Side-chain swaps in an antibody against a TonB C-terminal domain-containing protein

Target, a TonB C-terminal domain-containing protein from Flavobacteriaceae: MKKILLIAILMCSSLNANAQKKDSILVTSIVKIEVANRVQIDENLAIELVEVLSDSRCPKNVQCIRAGEAIILVNIYKNGKIEQQEKLTIYPTSIQKNVLLILSSKLTKTTAISLYPYPNGVDKIELSNYCLELTVLQ

Starting antibody Fv, with heavy (HC) and light (LC) chains each numbered sequentially: VH: EVQLVESGGGLVQPGGSLRLSCAASGFTLSPYQMHWVRQAPGKGLEWVASIWPTVDYTSYADSVKGRFTISADTSKNTAYLQMNSLRAEDTAVYYCARSYKFRFDYWGQGTLVTVSS VL: DIQMTQSPSSLSASVGDRVTITCRASQSISKFLAWYQQKPGKAPKLLIYSASTLQSGVPSRFSGSRSGTDFTLTISSLQPEDFATYYCQQKYGKPWTFGQGTKVEIK

Backbone model:
Amino acid sequence: MKKILLIAILMCSSLNANAQKKDSILVTSIVKIEVANRVQIDENLAIELVEVLSDSRCPKNVQCIRAGEAIILVNIYKNGKIEQQEKLTIYPTSIQKNVLLILSSKLTKTTAISLYPYPNGVDKIELSNYCLELTVLQ
Amino acid sequence: EVQLVESGGGLVQPGGSLRLSCAASGFTLSPYQMHWVRQAPGKGLEWVASIWPTVDYTSYADSVKGRFTISADTSKNTAYLQMNSLRAEDTAVYYCARSYKFRFDYWGQGTLVTVSS
Amino acid sequence: DIQMTQSPSSLSASVGDRVTITCRASQSISKFLAWYQQKPGKAPKLLIYSASTLQSGVPSRFSGSRSGTDFTLTISSLQPEDFATYYCQQKYGKPWTFGQGTKVEIK
């Protein structure tokens, strides 16, 4: 009876340790990537914002027939070598569409994606001022 | 060593067609942007067309839009320019170029296209 | 379209002279400007990118600078092999336009 109880305690302790380890793994960080820059995500993974191919997002406080989108080109590097170049569409009004985009892409560990600045309808966005923002599991 | 070699130029009548090729060696097309740039005799440089081969994203100068088609075959490591409805003003040396981080860092030696009756 | 205006259209200089070529953009292009050298019958060769960054293998006598929408290519001490036509090109927005060129002749 004491040996069986000791085994059950050890198994419960192992399960609790695994649960706590999983909670600490869910830490996220914000990664900001300027155009033409490569940013290291972890020791093996880097992402480069190659170009903003188009930006038709409807400006804030403007009524548009369509919400629009931004289309960007990214390079994904593994261990210093290019693994994939991907064209991604960023939707301004749907977090759910952007989540589905990320899940169908090769952007591993990424949980959110946004392109800044957002259009204001007055100022032209200079290419050098674009910044890709990623939320990444750490 | 990176090299770009153009071919397919020649003499053609107005309204005719030509297909230019740009064979790449020393790098793979897929991560780079490829361009055609032309130079009329005694004139400056004019951008014609660009492609991102991996995603087949193309762009054209207004002067050629609807008449020219840029394409790439990554399995042959070659870019192409299909030129239709050629006009006398299309007469030029056509250069193939690669771009990296917003610079045309490698150019071919060009191929001459002459459009005349 | 973004217009790139080069000046002068030609110049003559002696070996050892300091040569300056300017290029003006019709709007802000940030630092997205390149300089090319072209010799007769040859393809253009990249000298400077991002306004002031020297391409690998280009002699250090070449330099570039920016002041607002005005860009300058400088050859600090002209050599016989520097006789050529020089072009600027903006890479900020399509169409990627070139300046009309500056012919540098050696006296």

All structures and binding outcomes here are computed predictions, not measurements.

1. HC Arg103, in CDR-H3, has no steady target contact. Does Arg103Ala reduce predicted binding?

Result: Yes, sharply. The variant has no reliable pose, and the starting design remains the baseline. Contacts do not explain this; the arginine may support the loop's shape.

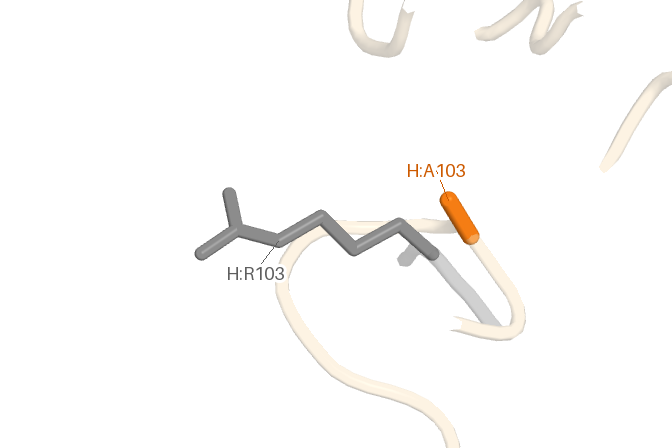
HC Arg103Ala, with no target residue near enough to draw; close-ups show old side chains gray, new ones orange and target residues blue. Dashes in these pictures mark polar contacts in a single prediction; the text counts only contacts that most of the models share.

2. HC Lys101, in CDR-H3, grazes target Ala36 and Glu48. Should Lys101Trp be considered a downgrade?

Result: Yes, a large predicted downgrade, with no dependable placement. A rigid indole may not fit where a flexible lysine does, and the positive charge near Glu48 is gone.

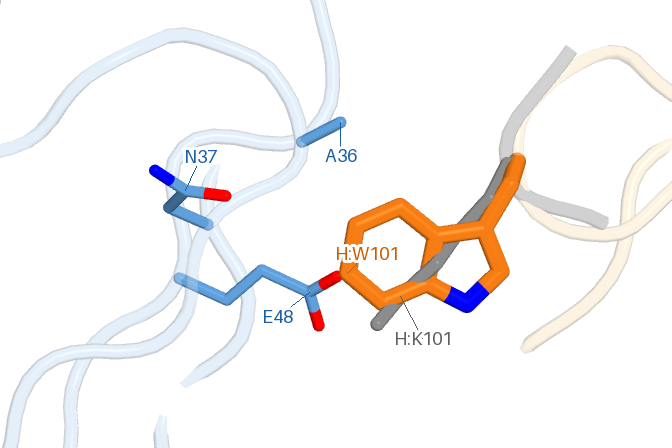
HC Lys101Trp with target Ala36, Asn37 and Glu48.

3. HC Thr54, in CDR-H2, hydrogen-bonds to target Gln85 and rests against it. Is Thr54Glu a gain or a loss?

Result: A heavy predicted loss, leaving the binding mode uncertain. Glutamate is longer, charged and unable to donate a hydrogen bond, so it probably cannot replace the short hydroxyl side chain.

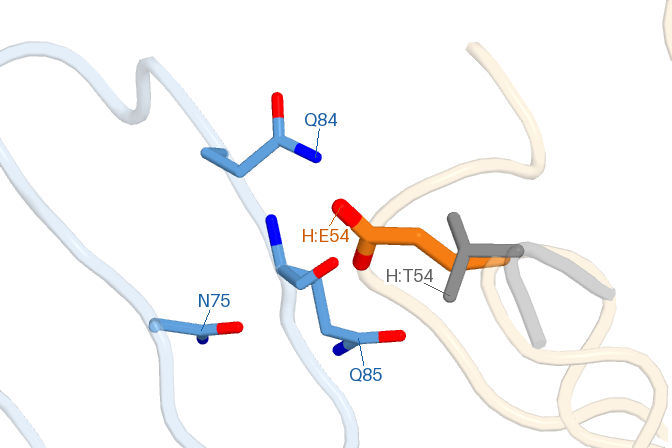
HC Thr54Glu with target Asn75, Gln84 and Gln85.

4. LC Ser30, in CDR-L1, hydrogen-bonds to target Ser128. Would Ser30Phe be expected to raise or lower binding?

Result: Lower it greatly, and no convincing complex emerges. Phenylalanine removes the hydroxyl and may crowd this polar patch.

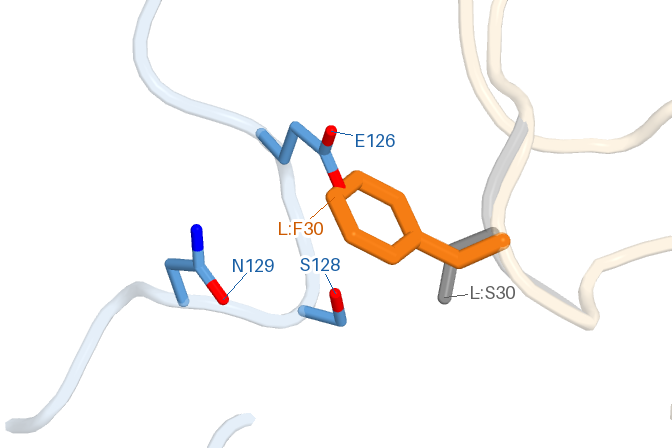
LC Ser30Phe with target Glu126, Ser128 and Asn129.

5. HC Thr54 bonds to target Gln85, LC Phe32 in CDR-L1 lies against Ser128, and LC Tyr92 in CDR-L3 against Glu126 and Leu127. Does HC Thr54Val with LC Phe32Tyr/Tyr92Asp reduce predicted binding?

Result: Yes, severely, with no trustworthy pose. Valine keeps threonine's shape without its hydroxyl, a plausible cost, but no single swap can be blamed.

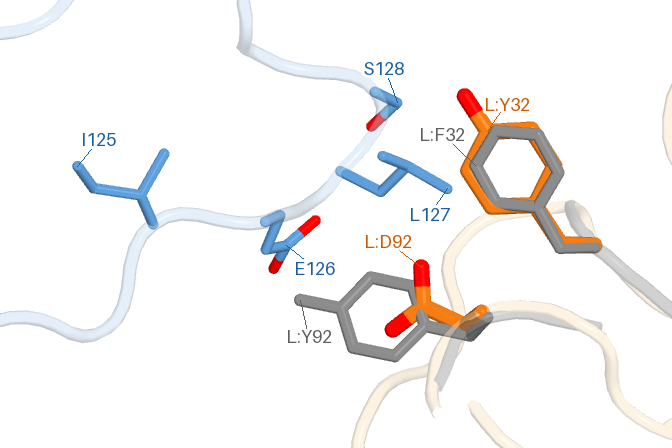
LC Tyr92Asp/Phe32Tyr with target Glu126, Leu127 and Ser128.

6. In CDR-H2, HC Val55 touches target Leu73 and Lys87, while HC Tyr57 leans on Leu53 and hydrogen-bonds to its backbone. LC Phe32 meets target Ser128. Is HC Val55Glu/Tyr57Val with LC Phe32Thr a downgrade?

Result: Yes, a steep predicted one, without a credible placement. Charge beside Leu73 or the loss of either aromatic ring could be responsible.

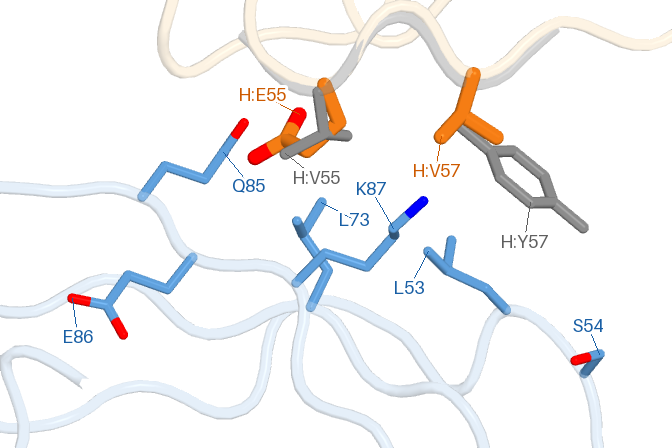
HC Val55Glu/Tyr57Val with target Leu53, Leu73 and Lys87.

7. LC Phe32 sits against target Ser128. Is Phe32Trp alone a gain or a loss?

Result: A large predicted loss, and the pose is unresolved. Being aromatic is apparently not enough; the site may need phenylalanine's particular size and shape.

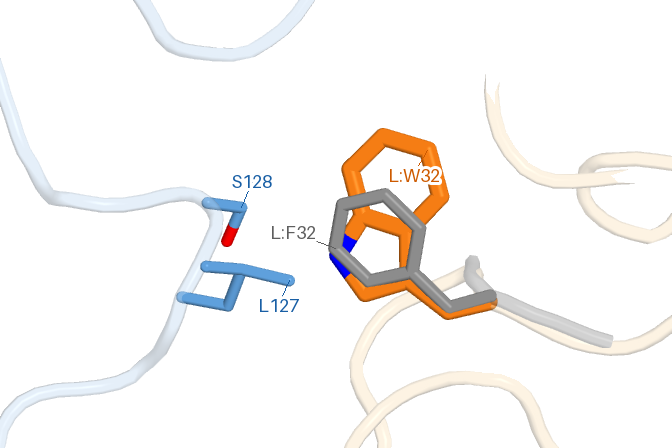
LC Phe32Trp with target Leu127 and Ser128.

8. LC Ser30 bonds to target Ser128, LC Tyr92 covers Glu126 and Leu127, and LC Lys94 in CDR-L3 brushes Glu51. Would Ser30Gln/Tyr92Trp/Lys94Pro raise or lower binding?

Result: Lower it substantially in the prediction, with no reliable complex. Larger side chains may crowd the target, or proline may distort the loop; the effects cannot be separated.

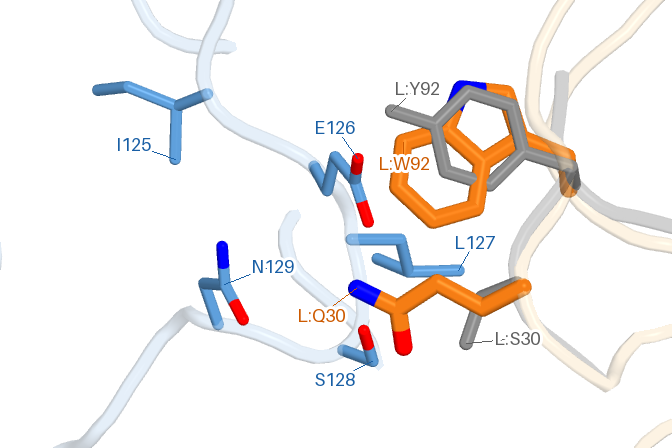
LC Tyr92Trp/Ser30Gln with target Glu126, Leu127 and Ser128.

9. LC Tyr92 lays its ring against target Glu126 and Leu127. Does Tyr92Val reduce predicted binding?

Result: No, it increases it, and this variant becomes the baseline. Val92 forms a backbone-to-backbone hydrogen bond with Leu127 and touches Ser128. HC Trp52 gains packing against target Glu51, and HC Lys101 now rests on Ala36 and hydrogen-bonds to its backbone. Removing the ring probably lets both chains settle closer.

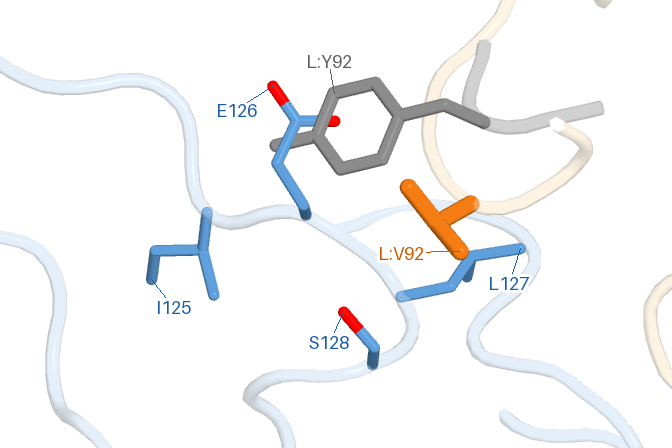
LC Tyr92Val with target Glu126, Leu127 and Ser128.

10. HC Tyr100, in CDR-H3, makes no lasting target contact. Should Tyr100Glu be considered a downgrade?

Result: No, essentially a lateral move in the prediction, so the baseline stays. Glutamate makes no steady contact either, which may explain why such different chemistry is tolerated.

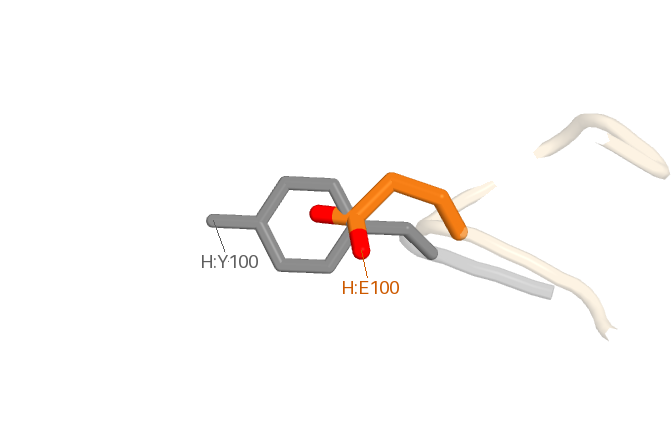
HC Tyr100Glu, with no target residue near enough to draw.

11. HC Thr54 bonds to and touches target Gln85, while HC Tyr100 and LC Pro95, in CDR-L3, have no steady contacts. Is HC Thr54Ser/Tyr100Glu with LC Pro95Ser a gain or a loss?

Result: A predicted gain, and all three swaps join the baseline. Ser54 keeps the Gln85 interactions, while Glu100 and Ser95 still lack steady contacts. HC Trp52 now reaches target Gln85, and HC Phe102 trades Ser128 for Glu51. LC Ser28 replaces LC Gln27 in bonding to target Glu126, and HC Tyr57 loses its bond to the Leu53 backbone. The interface may have shifted slightly. Tyr100Glu was neutral alone, but neither other swap is isolated, so the credit is uncertain.

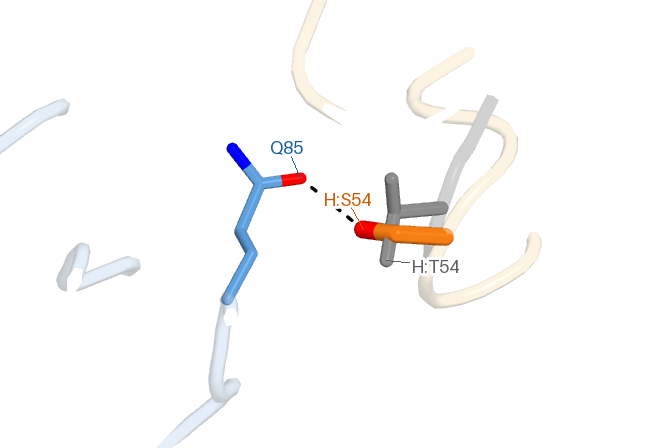
HC Thr54Ser with target Gln85.

12. HC Ser99, in CDR-H3, has no steady target contact. Would Ser99Thr be expected to raise or lower binding?

Result: Neither, and it is not kept. Thr99 also has no steady contact. HC Tyr57 regains its Leu53 bond and HC Phe102 touches target Ala36, but HC Lys101 loses its Ala36 bond and LC Ser30 leaves target Leu127 and Ser128. These changes seem to cancel.

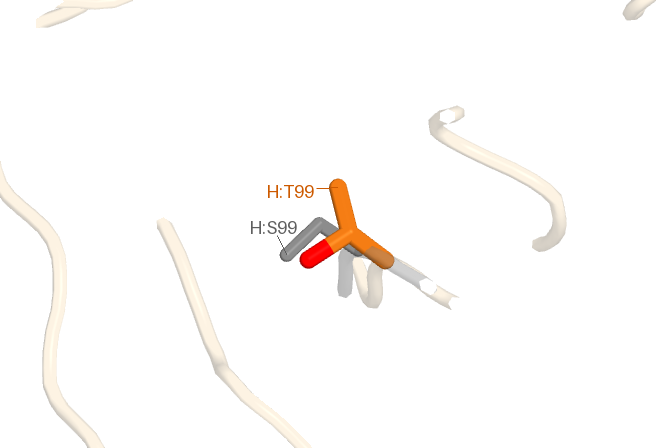
HC Ser99Thr, with no target residue near enough to draw.

13. HC Ser54 bonds to target Gln85, HC Tyr57 rests on Leu53, and LC Phe32 now nestles against Val35, Ala36, Leu127 and Ser128. Does HC Ser54Val/Tyr57Ser with LC Phe32Tyr reduce predicted binding?

Result: Yes, drastically, leaving no dependable pose. The swaps remove a bonding hydroxyl, strip away a ring and add a hydroxyl to a largely nonpolar site. Any could hurt; Val54 and Tyr32 also appear together in trial 5.

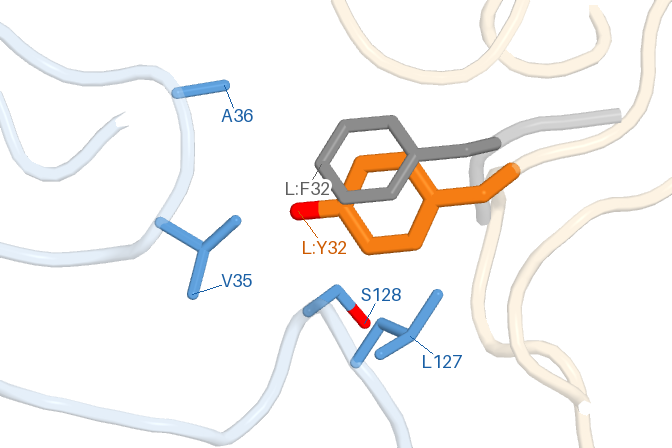
LC Phe32Tyr with target Val35, Ala36, Leu127 and Ser128.

14. LC Val92 no longer holds a steady target contact in the baseline. Should Val92Asp be considered a downgrade?

Result: No, a predicted upgrade, and it is kept. Asp92 only skims target Lys124. Charge attraction may help, though so light a contact is weak evidence. Trial 5 also contained Asp92, so its loss probably reflects the accompanying swaps or the earlier background.

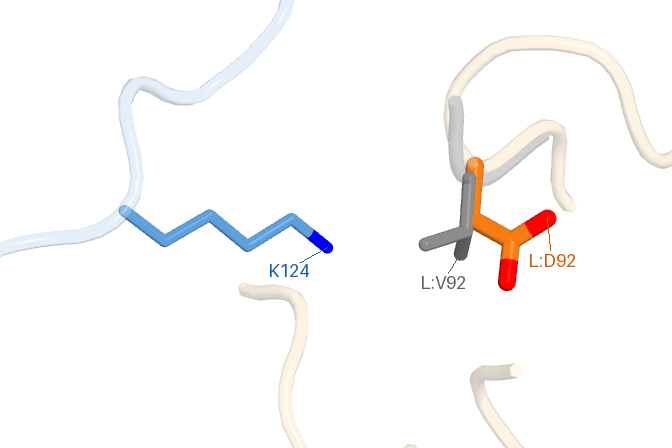
LC Val92Asp with target Lys124.

The best design carries HC Thr54Ser/Tyr100Glu and LC Tyr92Asp/Pro95Ser. It has a confidently modelled interface and is predicted to bind far better than the start.

Final sequence: VH: EVQLVESGGGLVQPGGSLRLSCAASGFTLSPYQMHWVRQAPGKGLEWVASIWPSVDYTSYADSVKGRFTISADTSKNTAYLQMNSLRAEDTAVYYCARSEKFRFDYWGQGTLVTVSS VL: DIQMTQSPSSLSASVGDRVTITCRASQSISKFLAWYQQKPGKAPKLLIYSASTLQSGVPSRFSGSRSGTDFTLTISSLQPEDFATYYCQQKDGKSWTFGQGTKVEIK

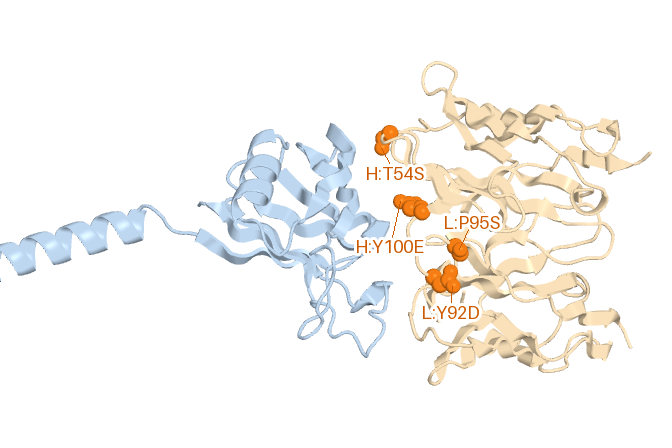
The final complex, with the target pale blue, the binder pale orange and side chains that differ from the start as orange spheres.

Against the target's strands, the predictions favor a small hydroxyl side chain at HC 54 for Gln85, which the HC Pro31 backbone also bonds. Hydrophobic neighbors complete this patch: HC Trp52 on Val50 and Leu73, HC Val55 on Leu73 and Lys87, and HC Tyr57 on Leu53. Target Glu51 takes a hydrogen bond from HC Trp52 and a salt bridge from LC Lys91.

Around target Val35 and Leu127, the favored design places HC Phe102 and LC Phe32, with HC Lys101 bonding to the Ala36 backbone. LC 92 does better with valine or aspartate than with tyrosine, and HC Arg103 is worth keeping despite lacking steady contacts.

The predictions argue against tryptophan at HC 101 or LC 32, phenylalanine at LC 30 and glutamate at HC 54. Valine at HC 54, tyrosine at LC 32 and smaller residues at HC 57 are suspect, but were tried only in combinations.